Designing a minibinder for Staphylococcus aureus SAS1032

The site on the UPF0223 protein SAS1032 poses a mixed chemical problem. Oily side chains lie among charged and polar ones, spread over a helix and an N-terminal loop. A binder must cover the oily surface while compensating any polar groups it takes out of water.

Target sequence: MEYEYPIDLDWSNEEMISVINFFNHVEKYYESGVTAGDFMGAYKRFKEIVPAKAEEKQIFNTFEKSSGYNSYKAVQDVKTHSEEQRVTAKK

Starting 66-residue binder: SKEEERELRRQLQIGVNKLQKALRAREAAIKAGDKEMAEISSEAVDALAEVIGGLKKRLREVLAAQ

This is the structural model for those sequences.
Amino acid sequence: MEYEYPIDLDWSNEEMISVINFFNHVEKYYESGVTAGDFMGAYKRFKEIVPAKAEEKQIFNTFEKSSGYNSYKAVQDVKTHSEEQRVTAKK
Amino acid sequence: SKEEERELRRQLQIGVNKLQKALRAREAAIKAGDKEMAEISSEAVDALAEVIGGLKKRLREVLAAQ
């Protein structure tokens, strides 16, 4: 289904693409699984755009409200895997 | 106006959802080795980014006028 994505008007076109790409990886984590390296690469780029933890929390909460996907839990779970491992949300 | 702001925000979400689908299609095509579909999807990503950029610019103008 379609979700409401967090949008910052100050993001460049490239930054917007990178943020949406990160959320694609969160969605895949819950839906079908991701390679840990791919996911963490997308997250690293997201953190370059959104370095502040408070802003990150707000963006993650906005996405969770519309999608039901917990981006914080996804990141924490994927961090514990080697980059070649495939990781899927538990349950 | 508030009506114009609401419509621009709605259009922005539609564009971003299309961008999300184009990004998924591009990734799937690359992993499958489907070069034609990867090129088509990449062109869609670029076109959608331009549309979204224009909507963001217009929304900034509308907000500044309020």

All structures and binding outcomes here are computed predictions, not measurements. Each mutant is made from, and compared with, the baseline, meaning the best design so far. Residues belong to the binder unless marked as the target's.

1. Q: Should L19Y/Q20T/K56S/R60W be considered a gain-of-binding mutant?

A: No, it is predicted to lose a great deal of binding. On helix 1, Q20 hydrogen-bonds to target N24 and E27 and rests against target Y5 and I20, whereas the shorter T20 reaches only target N24. Y19 still meets target I17. On helix 2, S56 loses a hydrogen bond to the target W11 backbone, and W60 loses a salt bridge to target D10. These polar losses may add up.

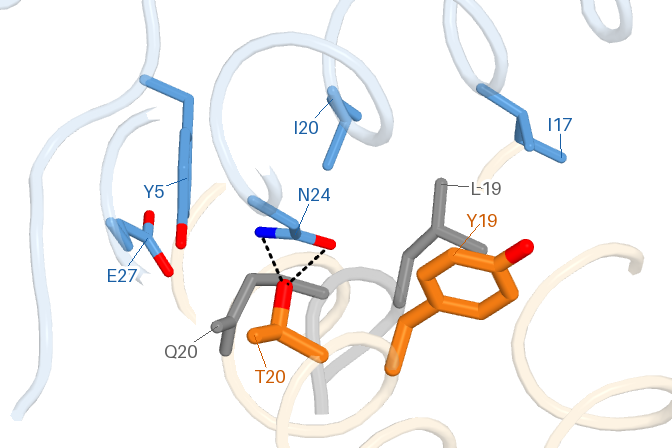
Q20T and L19Y near target Y5, I17, I20, N24 and E27, with old side chains gray, new ones orange and target residues blue. Each close-up shows one of several predicted models, with close polar atoms joined by dashes; some don't hold up in repeat predictions, and the text doesn't count them.

2. Q: Is Q13I/R24L/V45W/K56M better, worse or the same as the baseline for binding the target?

A: Far worse, by prediction. I13 finds hydrophobic neighbors, but its side chain cannot replace the hydrogen bond from Q13 to the target Y5 backbone. L24 gives up salt bridges to target E27 and E31, W45 leaves target I17, and M56 lies against target L9 and M16. The binder shifts, plausibly because helix 1 has lost polar anchors at both ends of the site.

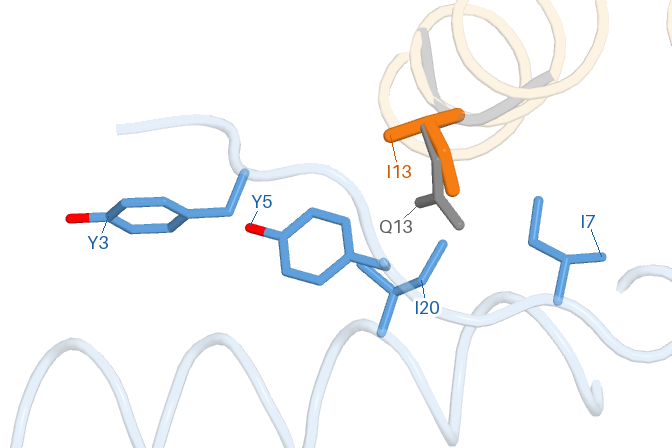
Q13I near target Y3, Y5, I7 and I20, with the old binder overlaid on the new pose.

3. Q: Suppose V16F/L19F/G53Q/L63F were present. Would this become a poorer binder?

A: Yes, a much poorer one is expected. In the baseline, V16 nestles among target Y5, I7 and I20, and L19 touches target I17. All four mutations add bulk, so crowding is possible, but the mutant cannot be placed reliably enough to tell.

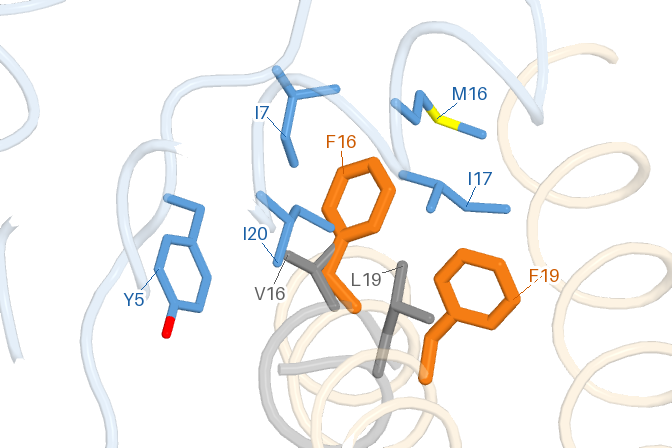
V16F and L19F with target Y5, I7, M16, I17 and I20.

4. Q: How does A47S bind the target compared with the baseline?

A: It is modelled to bind about as the baseline does. Neither alanine nor serine at this helix 2 position makes lasting contact with the target. The salt bridge from R24 to target E27 drops out without evident cost. The starting design remains the baseline.

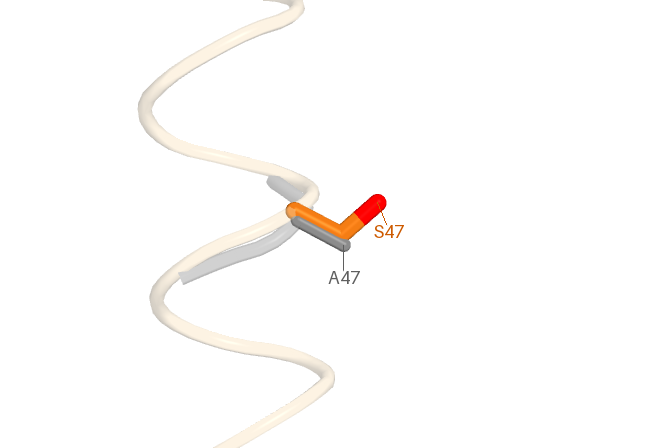
A47S, with no target residue near enough to draw.

5. Q: Does Q20R/A25I/E43Q/K56M count as a gain-of-binding mutant?

A: Yes, it gains predicted binding and becomes the baseline. R20 turns glutamine's hydrogen bond with target E27 into a salt bridge, and hydrogen-bonds to target Y5 and the target M1 backbone. M56 trades lysine's hydrogen bond for broader packing against target I7, L9 and W11, although R60 loses its bridge to target D10. I25 and Q43 stay off the interface, making R20 and M56 the likelier contributors, though neither is tested alone.

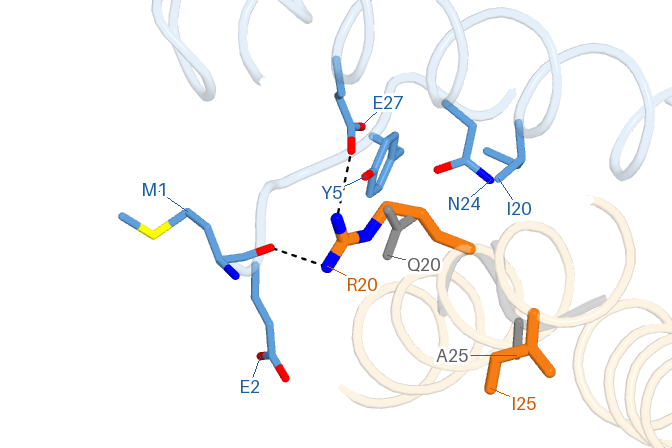
Q20R and A25I with target M1, E2, Y5, I20, N24 and E27.

6. Q: For binding the target, is R20L/R24Y/V45I/M56Y better than the baseline, worse or the same?

A: The prediction is far worse. Replacing both arginines removes the charges that pair with target E27 and E31, while tyrosine puts a rigid ring where flexible M56 fits against the target's loop. Either change could hurt, but no dependable bound arrangement emerges to show which does.

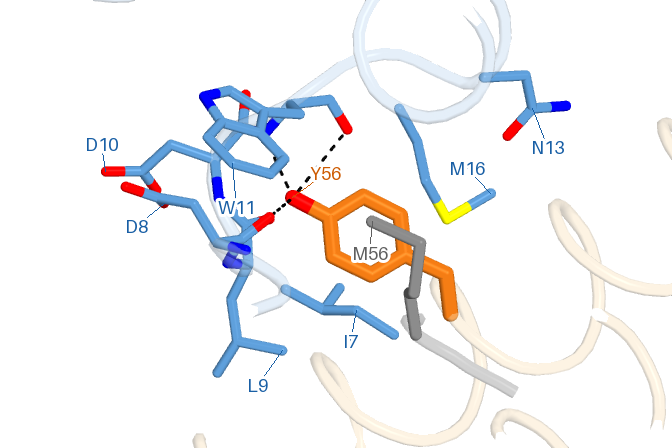
M56Y with target I7, L9, W11 and their neighbors.

7. Q: If Q13Y/V16W/A49S/L59M were present, would the binder be poorer?

A: Yes, it is computed to be much poorer. Y13 lies along target E2, Y3 and E4 without glutamine's hydrogen bond to the target Y5 backbone. W16 keeps target I7 and I20 but loses target Y5, S49 loses target I17, and M59 stays on target L9. A looser hold around target Y5 may be part of the cost.

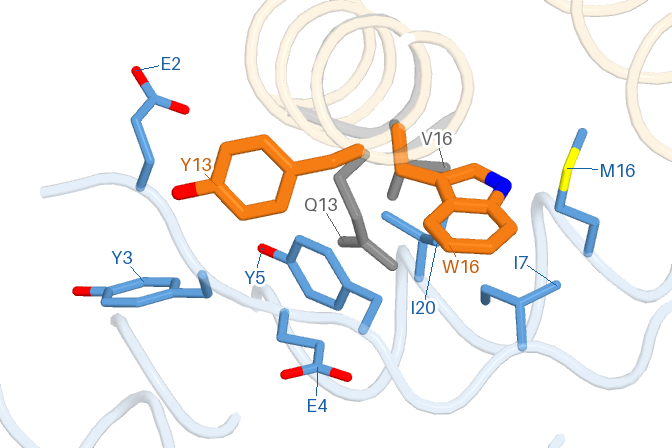
Q13Y and V16W with target residues including E4, Y5, I7 and I20.

8. Q: Compared with the baseline, how does Q13N/R20K/Q43E/R58M bind?

A: About equally well in the prediction, so the baseline stays. K20 preserves the salt bridge to target E27 and the hydrogen bond to the target M1 backbone, suggesting that either positive side chain can serve. Binder N13 still touches target E4 but loses the bond to target Y5, so that bond appears dispensable here. E43 and M58 have no regular target partner.

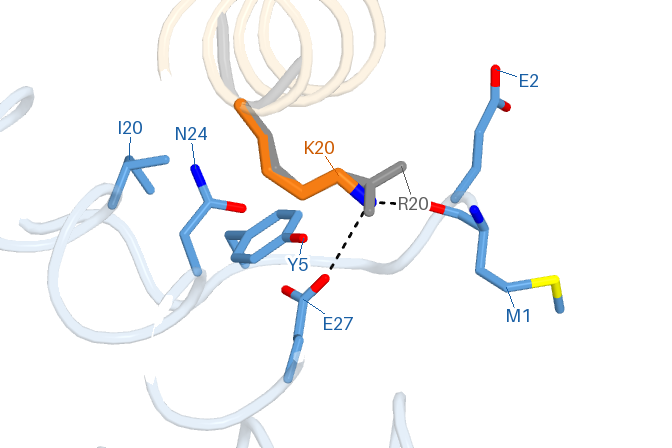
R20K with target M1, E2, Y5, I20, N24 and E27.

9. Q: Should Q13L/N17L/R20M/A49S be regarded as gaining binding?

A: No, a large loss is predicted, and its position on the target is uncertain. In the baseline, Q13 and N17 hydrogen-bond to the backbone of target Y5 and Y3, respectively, and R20 pairs with target E27. Leucine and methionine cannot supply those interactions, which may leave the site's polar edge unsatisfied. S49 also puts a hydroxyl where alanine meets oily target I17.

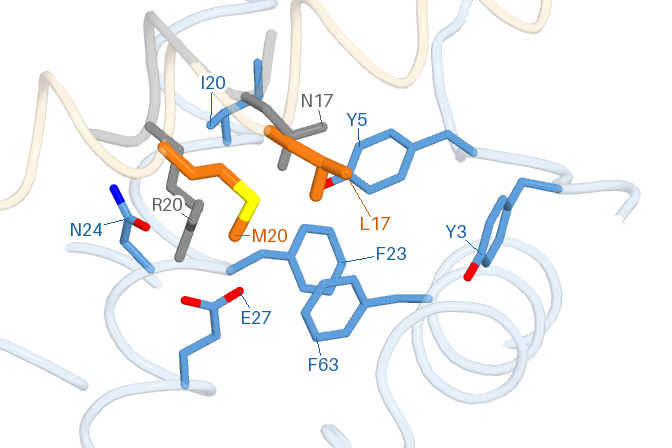
R20M and N17L with target residues including Y3, Y5, N24 and E27.

10. Q: Is N17R a better binder than the baseline, a worse one or the same?

A: Better, as modelled, and it is carried forward. Like asparagine, R17 touches target E2 and hydrogen-bonds to the target Y3 backbone, but it adds a salt bridge to target E2, while K21 loses its own bridge to that residue. This single mutation earns the credit, probably because a long, positive hydrogen-bond donor suits the acidic loop.

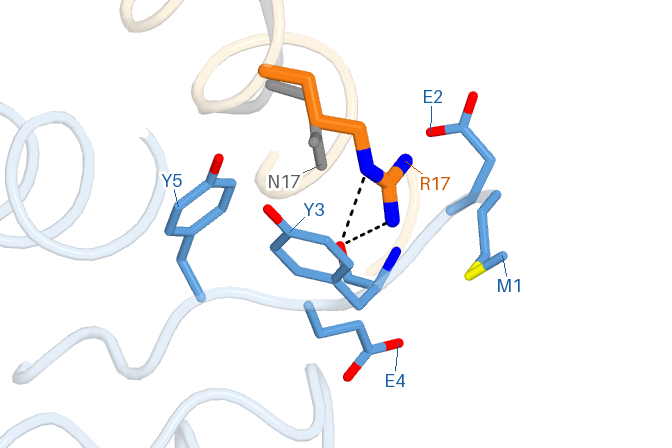
N17R beside target M1, E2, Y3, E4 and Y5.

11. Q: Suppose the binder carried L23I/V45I/K57E/R60K. Would it bind more poorly?

A: No, slightly better binding is expected, and this becomes the baseline. K60 stays against target L9 and exchanges a backbone hydrogen bond there for a salt bridge to target D10. I45 offers target I17 a slightly larger oily surface, I23 keeps target N21 but leaves target I20, and E57 makes no lasting contact. Binder E27 also gains a hydrogen bond to target N24. The small benefit cannot be assigned to one mutation.

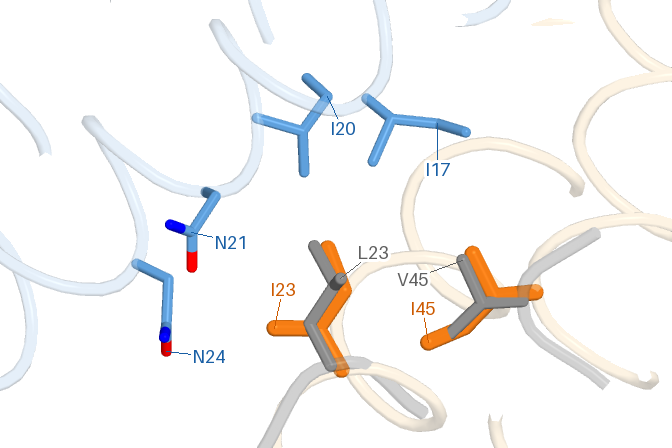
L23I and V45I with target I17, I20, N21 and N24.

12. Q: How does binding by A49F compare with the baseline?

A: It is predicted to be far weaker. A49 sits against target N13 and I17, with its backbone hydrogen-bonded to the former. F49 keeps these contacts and adds target M16, but L19 loses target I17 and I20, and R20 no longer stacks against target Y5. The ring seems to make room for itself at the expense of helix 1.

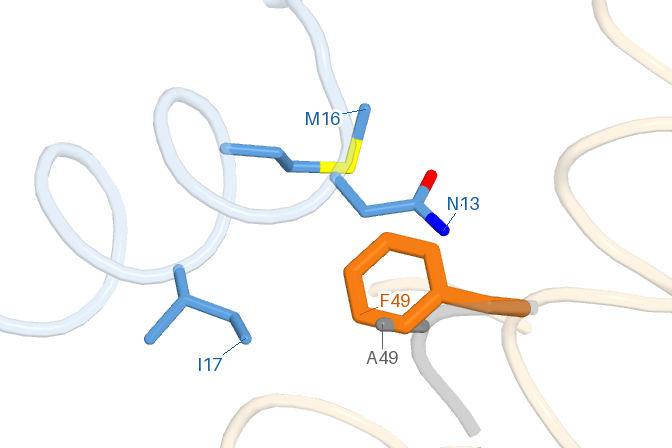
A49F with target N13, M16 and I17.

13. Q: Is L12Y/V16W/K60V/L63V a gain-of-binding mutant?

A: No, computed binding falls sharply. The binder adopts a different pose, in which none of the new side chains consistently touches the target. Gone are the contacts of L12 with target I7, V16 with target Y5, I7 and I20, and K60 with target L9 and D10. The aromatic rings may be too large for the original fit.

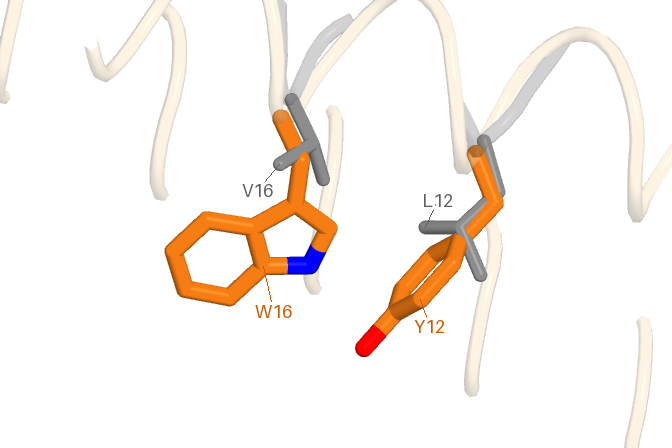
V16W and L12Y, with the old binder overlaid on the new pose and no target residue within drawing range.

14. Q: Does I45W/E50H/G53Y/K60W bind better than the baseline, worse or the same?

A: Much worse, according to the prediction. W60 only grazes target L9 and D10, forfeiting lysine's salt bridge, and H50 has no stable partner. W45 and Y53 meet target I17 and N13, respectively, but L19 loses target I17 and I20, and R17 loses its bond to target Y3. Bulk on helix 2 may again be disturbing helix 1.

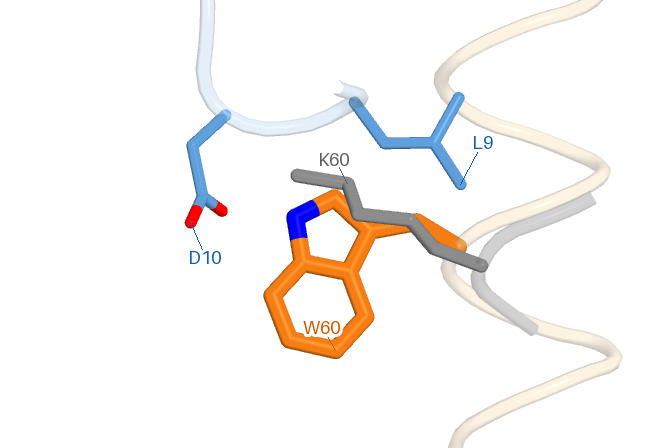
K60W beside target L9 and D10.

15. Q: With Q13L/E27D/M56Y/K60Y present, would this be a poorer binder?

A: Yes, it is expected to be far poorer. L13 and Y60 cannot reproduce the hydrogen bond to target Y5 and the salt bridge to target D10. D27 shortens the side chain that reaches target N24 and K28, and Y56 replaces the methionine lying against target I7, L9 and W11. Without a trustworthy placement, the cause remains open.

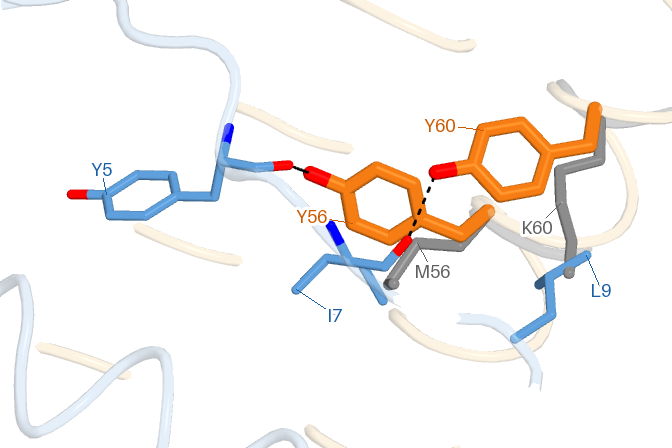
M56Y and K60Y near target Y5, I7 and L9, with the old binder overlaid on the new pose.

The best design overall is mutant 11, which carries N17R/Q20R/L23I/A25I/E43Q/V45I/K56M/K57E/R60K. It is predicted to bind far better than the start, and its interface is modelled with confidence.

Final sequence: SKEEERELRRQLQIGVRKLRKAIRIREAAIKAGDKEMAEISSQAIDALAEVIGGLMERLKEVLAAQ

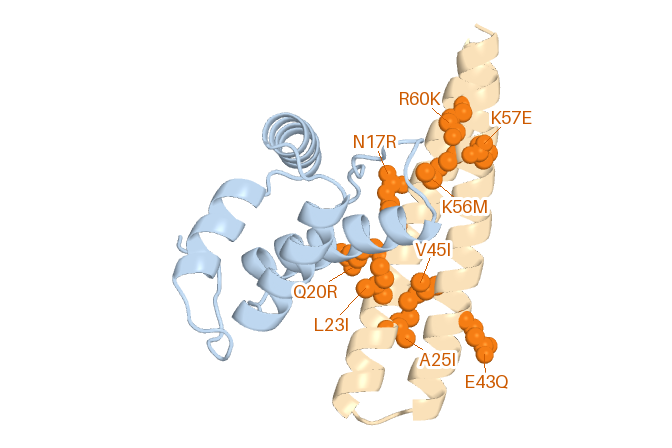
The final complex, with the target pale blue, the binder pale orange and side chains that differ from the start as orange spheres.

The predictions favor a center of nonaromatic, hydrophobic side chains. L12, V16 and L19 cover target Y5, I7, M16, I17 and I20; I45, a small A49 and I52 face the target's helix; and M56 and L59 lie around target L9.

Around this center, they favor polar groups with matching partners: arginine at 17 for target E2 and the Y3 backbone, arginine or lysine at 20 for target E27, and an amide at 13 beside target E4. R24 pairs with target E27 and E31, binder E27 with target K28, and K60 with target D10.

They disfavor replacing these polar residues with oily ones, or adding aromatic bulk at binder positions 16, 19, 45, 49, 56 and 60. Among these preferences, only arginine at 17 and the avoidance of phenylalanine at 49 rest on single mutations; the rest are inferred from contacts and combined changes.